# An antibody interface with a fungal ketoreductase domain protein

The target was a ketoreductase (KR) domain-containing protein from Fusarium oxysporum.

Target sequence: MSSYVISGVSRGIGFELLRQLSENPANSVFGLVRNKAAVETKVAAEIGRSNIYIIQADTTDPDALKKAAQVVSEKTNGTLDYIIA

Starting antibody Fv, numbered sequentially along each chain (H: heavy, L: light; target residues have no prefix): VH: EVQLQESGPSLVKPSQTLSLTCSVTGDSVTNSDLSWIRKFPGNKLEYMGYISYKGRTYYHPSLKSRISITRDTSKNQYYLQLNSVTTEDTATYYCARGTFVYWGQGTSVTVSS VL: DIVLTQSPATLSVTPGDSVSLSCRASQSVQYRLHWYQQKSHESPRLLIKYGDDPYSGIPSRFSGSGSGTDFTLSINSVETEDFGMYFCQQDQTLLQTFGGGTKLEIK

Here is the predicted structure of the unmutated complex.
């Protein structure tokens, strides 16, 4: 079981990483985005998997990244295996 | 927008096979885990099983001997087959994508002689 | 099988009341617990995913809390459109399971 946090998943390479890493149901895949509502809708429509968690965070803000890591830590009981920027 | 729609018979006799179709629009059936869920009289929900985005299936242990979930990627449909039905299989059947937003409208199936 | 036990089975309230619905899992589901609303003659509607994360467009009066085995759905100031069935569901295991539901009804 591996936990992944990916920044910038609204489109492009970040979105494709969500798609590819979530193919393994044992992975927990957390995506950081500025507009959570829009990306959640897009993920539900285009990927359709239950192991993706979207977190609202401005990835240019170190304090927002720290808060996002705390959310992931709470969900994973303090285990985070990979961070991808 | 992703939409799911169930179709099939509303009445099936005991010992027959129940066959249902879920038609999917707005996304490929190969992009998501696709489930069958039923709601019994009395509002109890039962997860019946799924077909994964890669085509692997998982079935509720109590149904494993009677259930088959398949798909046809060219028609963008997936299917439920439930063999040897009894009156206890009377339910509203839903197709759904994982635990997410998209559910079909449901189709009511009565098993009765 | 992970059994999800919802309580109470029925909750009778007046619009404007605040309520809490319980879902208890027979073993840990970590954060993989989701809440659905189902009104008469409708399909289930996702309210809260992953214990505490409201889905997009869900009214702010709905909130979730808990992790592991004990989860709560809270409705702050119930509105008339909120009456119906509420189900919890876990997908921590391949055999996903639903709770028995809580009926929220007008007093």
């Amino acid at each position: 079981m591996s936990s992944y946090v990916i920044s910038g998943v609204s489109r492009g390479i970040g979105f494709e990483l969500l798609r590819q890493l979530s193919e393994n149901p044992a992975n927990s895949v957390f995506g950081l985005v500025r507009n959570k509502a829009a990306v959640e809708t897009k993920v539900a429509a285009e990927i359709g998997r239950s192991n993706i968690y979207i977190i609202q965070a401005d990835t240019t803000d170190p304090d927002a990244l720290k808060k996002a890591a705390q959310v992931v830590s709470e969900k994973t009981n303090g285990t985070l295996d990979y961070i991808i920027a | 927008e992703v939409q799911l729609q169930e179709s099939g018979p509303s009445l099936v006799k005991p010992s027959q096979t129940l066959s249902l179709t879920c038609s999917v629009t707005g996304d490929s059936v190969t992009n998501s885990d696709l489930s069958w869920i039923r709601k019994f009289p009395g509002n109890k929900l039962e997860y019946m099983g799924y077909i994964s985005y890669k085509g692997r299936t998982y079935y509720h242990p109590s149904l494993k001997s009677r259930i088959s979930i398949t798909r046809d990627t060219s028609k963008n449909q997936y299917y439920l087959q439930l063999n040897s039905v009894t009156t206890e299989d009377t339910a509203t059947y839903y197709c759904a994508r994982g635990t997410f937003v998209y559910w079909g409208q449901g189709t009511s199936v009565t098993v009765s002689s | 099988d992970i059994v999800l036990t919802q309580s109470p089975a029925t909750l009778s309230v007046t619009p404007g009341d605040s309520v809490s619905l319980s879902c208890r899992a027979s073993q840990s589901v970590q954060y993989r617990l989701h809440w659905y609303q189902q009104k008469s003659h409708e399909s289930p509607r996702l309210l809260i995913k992953y214990g505490d994360d409201p889905y997009s467009g869900i009214p702010s009066r709905f909130s979730g809390s808990g992790s592991g085995t004990d989860f709560t759905l809270s409705i702050n100031s119930v509105e008339t459109e909120d009456f119906g069935m509420y189900f919890c569901q876990q997908d921590q295991t391949l055999l996903q399971t639903f709770g028995g539901g809580t009926k929220l009804e007008i007093k």

All structures and outcomes described here were predicted by a model, and none was measured.

## CDR-H2 and CDR-L2

The first mutant, H:Tyr53Phe, left predicted affinity about where it had been. In CDR-H2, the tyrosine had packed against Glu23 and Arg49 and hydrogen-bonded to the Glu23 backbone. Phenylalanine, lacking the hydroxyl, lost that bond but kept the packing and added Arg19, suggesting that the ring mattered more than its polar tip. The starting Fv remained the best design so far.

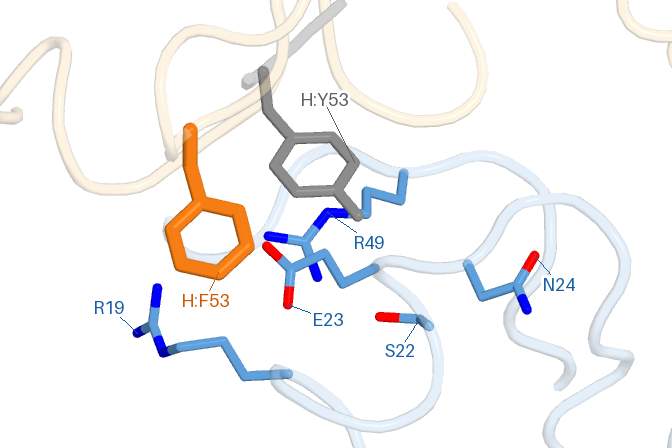
H:Tyr53Phe near Arg19, Glu23 and Arg49, with the old side chain in gray, the new one in orange and target residues in blue. Here and below, any dashes link polar atoms that lie close in one sampled model; a bond that most other predictions lack is treated as absent in the text.

L:Tyr50Asp was computed to be unfavorable. This CDR-L2 tyrosine had hydrogen-bonded to the backbone of Ser50 and Ile52 and packed against Ile52 and Tyr53, while its own backbone bonded to Kys75's side of the site, at Lys75 itself. The model could not place the mutant reliably. A short, charged aspartate probably offered neither the reach nor the surface that this strand required, and tyrosine was retained.

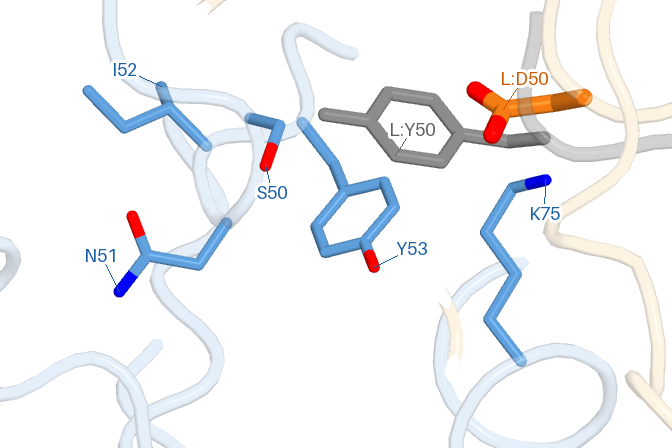
L:Tyr50Asp with Ser50, Ile52, Tyr53 and Lys75.

With L:Asp53Glu, computed binding went down. The CDR-L2 aspartate had formed a salt bridge with Lys36 and rested against Tyr53, close to the like charge of Glu40. No dependable binding arrangement emerged for glutamate, which was not kept. Since the charge was unchanged, the extra methylene may have misaligned the salt bridge or brought the carboxylate nearer Glu40.

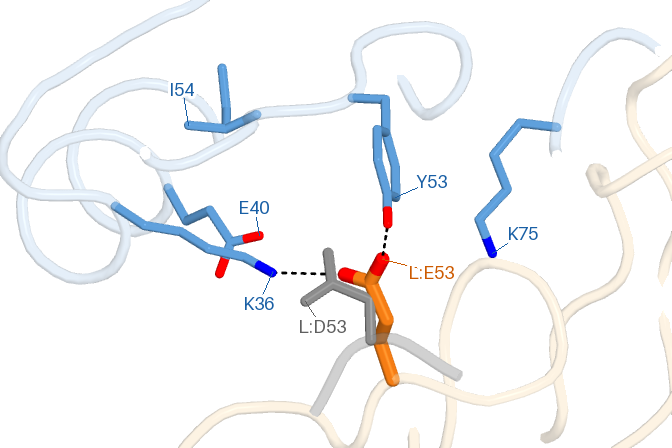
L:Asp53Glu with Lys36, Glu40 and Tyr53.

H:Lys54Ile was expected to hurt binding and was set aside. The CDR-H2 lysine had lain against Glu23 and formed a salt bridge with it. The mutant's position on the target was uncertain, but a branched hydrocarbon cannot pair with a carboxylate, so losing that attraction was a plausible cause.

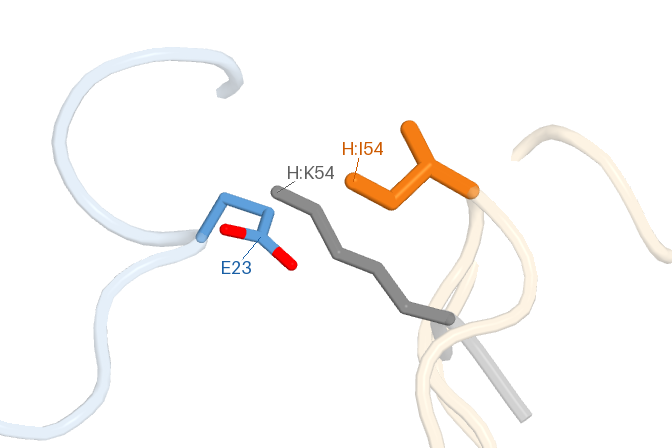
H:Lys54Ile beside Glu23.

## CDR-L2 and CDR-H3

Predicted affinity fell with L:Asp52Tyr. The aspartate, in CDR-L2, had made a salt bridge to Lys75 on a target helix. Tyrosine removed the negative charge and added a bulky ring, and the model found no convincing placement. Either change could have been responsible, and the mutation was dropped.

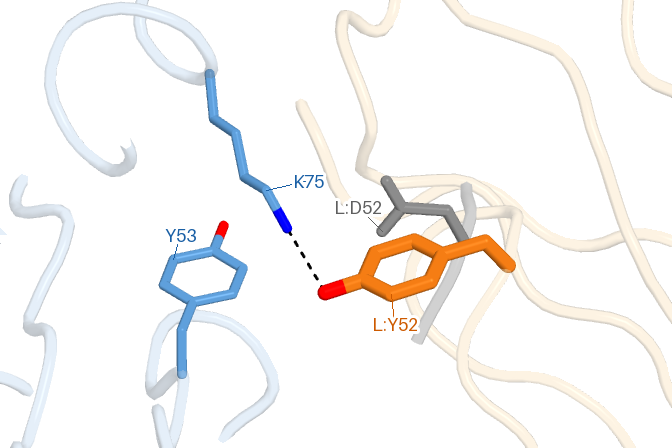
L:Asp52Tyr near Tyr53 and Lys75.

L:Asp52Ser also made the antibody less likely to bind, by the model, and was discarded. Its complex was again poorly defined. Serine is small and polar, so crowding could hardly explain both results. The missing charge opposite Lys75 was the simpler reading.

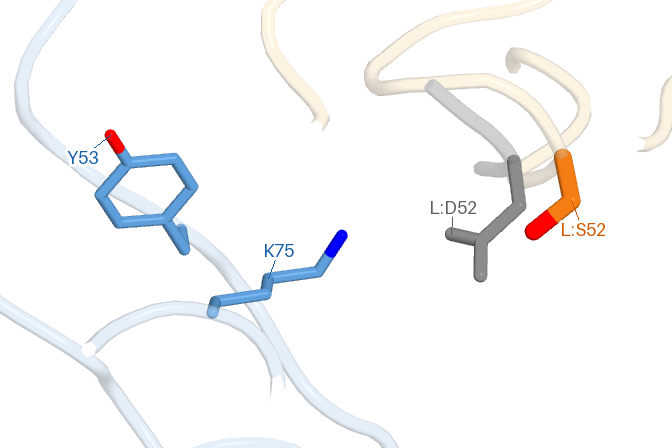
L:Asp52Ser near Tyr53 and Lys75.

L:Pro54Asp was computed to be roughly neutral and was not adopted. Both proline and aspartate only grazed Glu40. This CDR-L2 position apparently lay too far toward the rim for a new negative charge to matter much.

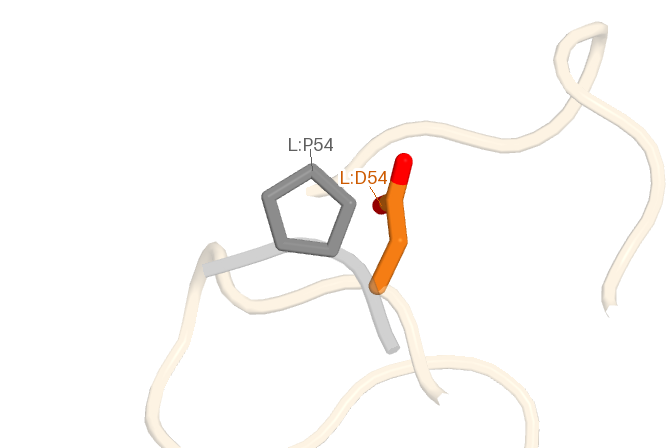
L:Pro54Asp, with no target residue close enough to be drawn.

Computed binding declined with H:Tyr102Lys. The CDR-H3 tyrosine had covered Ala44 and Ala45, two small nonpolar residues on a helix. The mutant could not be positioned with confidence. A flexible, charged lysine was probably a poor substitute for a flat ring over these methyl groups, and tyrosine stayed.

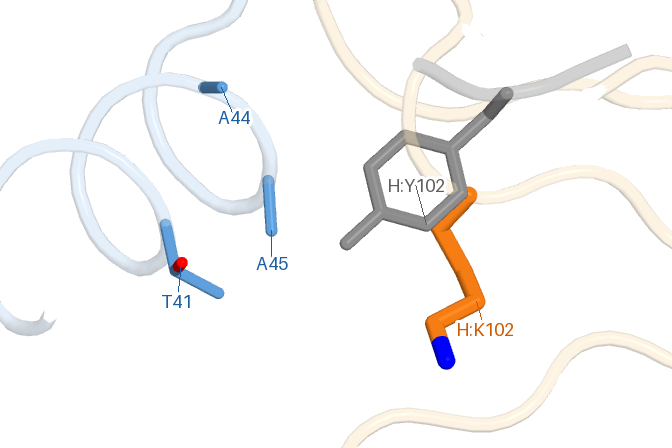
H:Tyr102Lys with Thr41, Ala44 and Ala45.

L:Asp52Gln was expected to hurt. Glutamine can accept a hydrogen bond from lysine, but its neutral amide cannot replace the aspartate's salt bridge to Lys75. No reliable complex was obtained, and the mutation was rejected. Polarity alone seemed insufficient here.

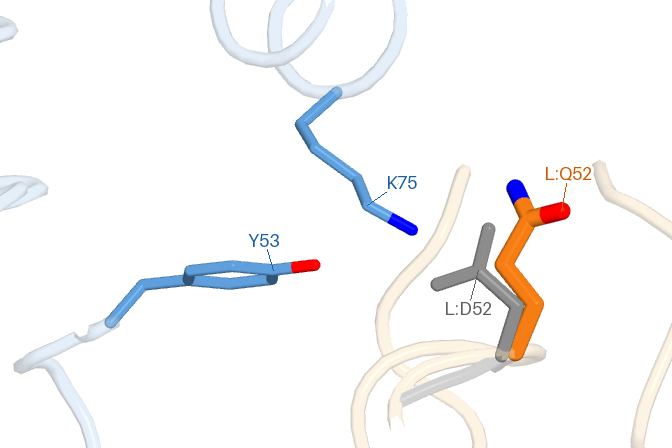
L:Asp52Gln, laid onto the earlier design's pose, near Tyr53 and Lys75.

For L:Ser56Glu, predicted affinity dropped. This CDR-L2 serine had packed against Ala37 and hydrogen-bonded to Glu40. The mutant's placement was unresolved, but exchanging a hydrogen-bond donor for a carboxylate beside Glu40 would plausibly have turned attraction into repulsion. The starting Fv was still the best design so far.

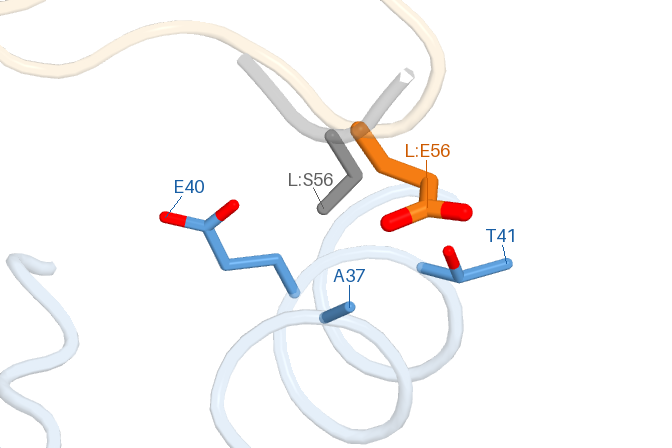
L:Ser56Glu with Ala37, Glu40 and Thr41.

## CDR-H1 and the light chain around Lys75

Predicted affinity rose with H:Asp27Asn, and this mutant became the best design so far. The CDR-H1 aspartate had only brushed Ala45 and Glu46, and asparagine made no lasting contact. The gains appeared elsewhere: H:Thr99 hydrogen-bonded to the Ser50 backbone, L:Lys49 packed against Glu40, and L:Asp91 packed against Ser50. Removing a negative charge near Glu46 may have let the antibody settle more closely.

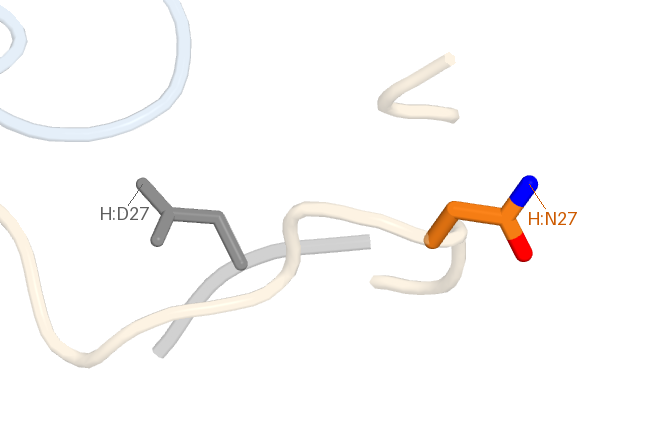
H:Asp27Asn, with the old binder laid onto the new pose and no target residue close enough to be drawn.

L:Tyr31His, made on that new background, was computed to be unfavorable. The CDR-L1 tyrosine had hydrogen-bonded to Ser28 and packed against Tyr53 and Lys75. Histidine still touched Lys75 but otherwise turned to Glu74, packing against it and bonding to its backbone. The H:Thr99 bond to Ser50 disappeared, as did the packing of L:Lys49 on Glu40 and L:Asp53 on Tyr53. The smaller ring apparently could not span the same site, so tyrosine was kept.

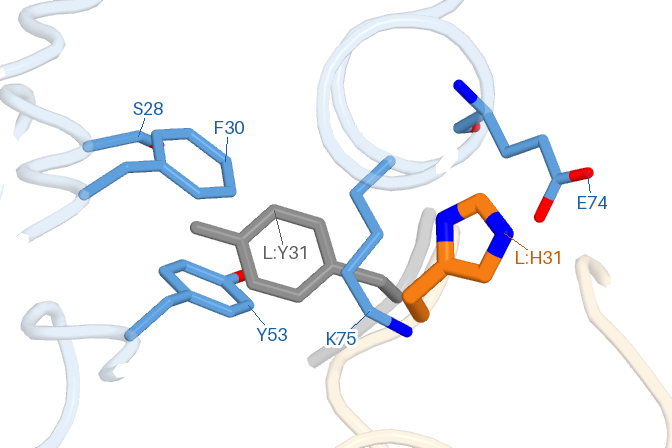
L:Tyr31His with Ser28, Tyr53, Glu74 and Lys75.

The L:Asp52Thr mutant was less likely to bind, by the model, and went no further. Threonine replaced the salt bridge to Lys75 with a hydrogen bond. Packing of H:Asp33 on Arg49 and H:Lys54 on Glu23 was also lost. Relief from the like charges of Glu74 beside L:Asp52, and of Lys36 beside L:Lys49, did not compensate. All four neutral replacements thus pointed to the value of a negative charge opposite Lys75.

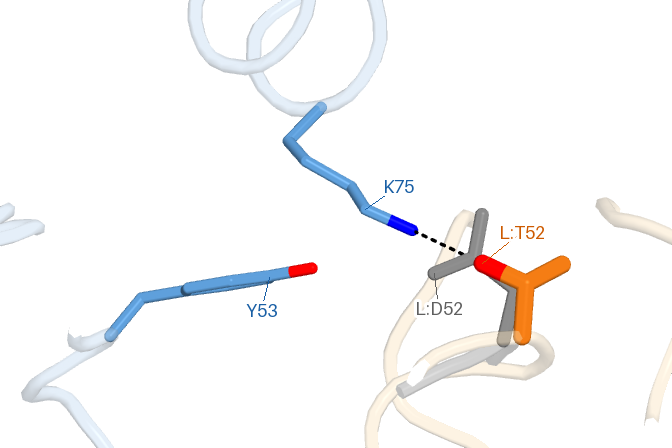
L:Asp52Thr near Tyr53 and Lys75.

H:Ser32Gly was expected to help, and it joined H:Asp27Asn in the best design so far. The CDR-H1 serine had packed against Glu46, whereas glycine only skimmed Glu46 and Ile47. Meanwhile, H:Arg97 gained packing against Ala44. Removing the side chain may have given the loop room or backbone freedom to fit the end of this helix.

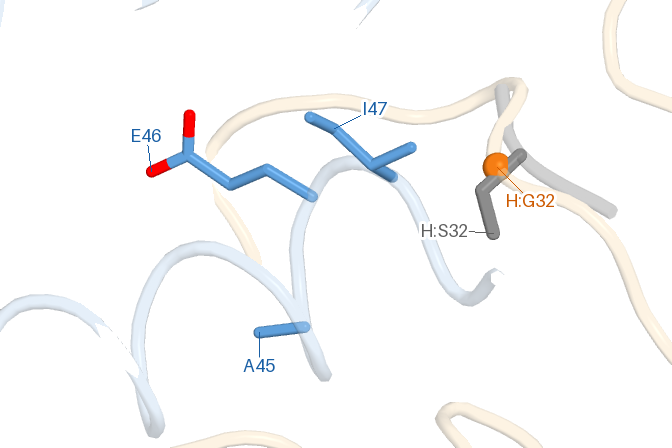
H:Ser32Gly with Ala45, Glu46 and Ile47.

Computed binding went up with H:Val29Ile, which was added to the best design so far. Neither residue at this CDR-H1 position held a steady target contact. Nearby, however, H:Asn31 began to pack against Arg19 and hydrogen-bond to it through its own backbone. H:Gly98 gained a backbone-to-backbone bond with Gly48, while L:Ser56 lost its packing on Ala37. The extra carbon may have reshaped the loop from within, although the contacts did not establish this.

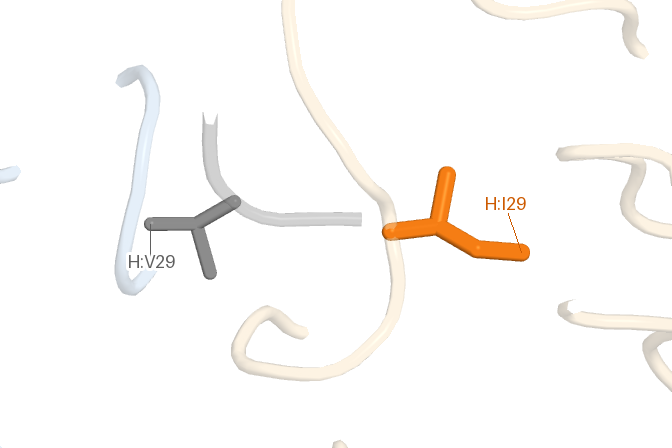
H:Val29Ile, with the old binder laid onto the new pose and no target residue close enough to be drawn.

## CDR-L2 beside Ala37

L:Ser56Phe made no appreciable difference to predicted affinity and was not carried forward. By then the serine made only glancing contact with Ala37. Phenylalanine packed against that residue, but covering one methyl group at the edge of the interface seemed to be worth little.

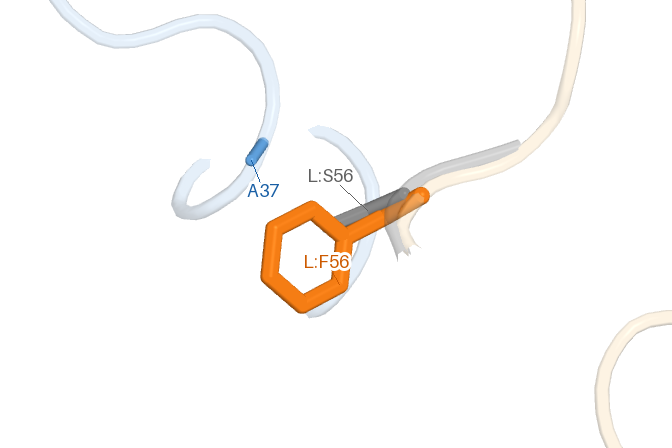
L:Ser56Phe beside Ala37.

With L:Ser56Pro, computed binding held about level, and serine remained. Proline packed against Ala37, Glu40 and Thr41, yet the wider contact brought no clear benefit. Tolerance of two such different shapes suggested that glutamate's charge had been the earlier problem, although that mutation had been made on the starting Fv.

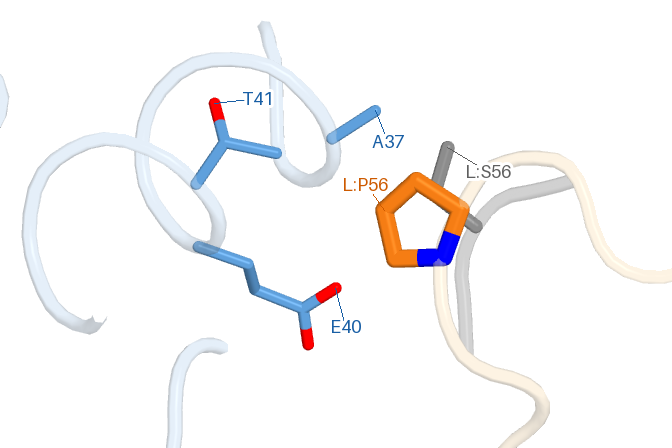
L:Ser56Pro with Ala37, Glu40 and Thr41.

## The whole interface

The best design overall combined H:Asp27Asn, H:Ser32Gly and H:Val29Ile, all in CDR-H1. Its predicted binding was far better than that of the starting Fv, though the modelled interface was only moderately certain. In this complex, H:Asn27 hydrogen-bonded to the Ala45 backbone, and H:Asp33 formed a salt bridge with Arg49 and a backbone bond with Ile47.

Final sequence: VH: EVQLQESGPSLVKPSQTLSLTCSVTGNSITNGDLSWIRKFPGNKLEYMGYISYKGRTYYHPSLKSRISITRDTSKNQYYLQLNSVTTEDTATYYCARGTFVYWGQGTSVTVSS VL: DIVLTQSPATLSVTPGDSVSLSCRASQSVQYRLHWYQQKSHESPRLLIKYGDDPYSGIPSRFSGSGSGTDFTLSINSVETEDFGMYFCQQDQTLLQTFGGGTKLEIK

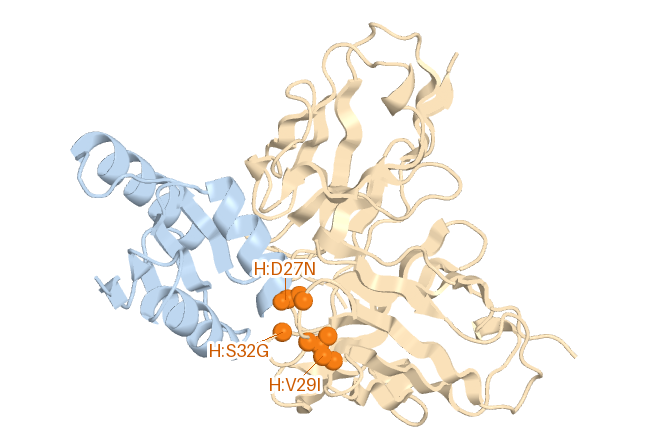
The whole final complex, with the target in pale blue, the binder in pale orange and side chains that differ from the start as orange spheres.

## What the target wanted from a binder

On the light chain, the predictions favored tyrosines at L:31 and L:50, where they combined packing around Tyr53 with hydrogen bonds. They also favored aspartates at L:52 and L:53, opposite Lys75 and Lys36. Neutral residues at L:52, a longer acid at L:53 and an acid at L:56 beside Glu40 were choices to avoid. Added nonpolar contact at L:56 earned no computed gain.

On the heavy chain, the predictions favored tyrosine over lysine at H:102, covering Ala44 and Ala45. Either tyrosine or phenylalanine served at H:53. Lysine was preferred to isoleucine at H:54, although its salt bridge to Glu23 was not among the final contacts.

In CDR-H1, the predictions favored a neutral asparagine at H:27, isoleucine at H:29 and glycine at H:32. Each mutation coincided with new contacts made by other residues, suggesting that this loop served best by letting the antibody fit closely along Ala44 to Ser50.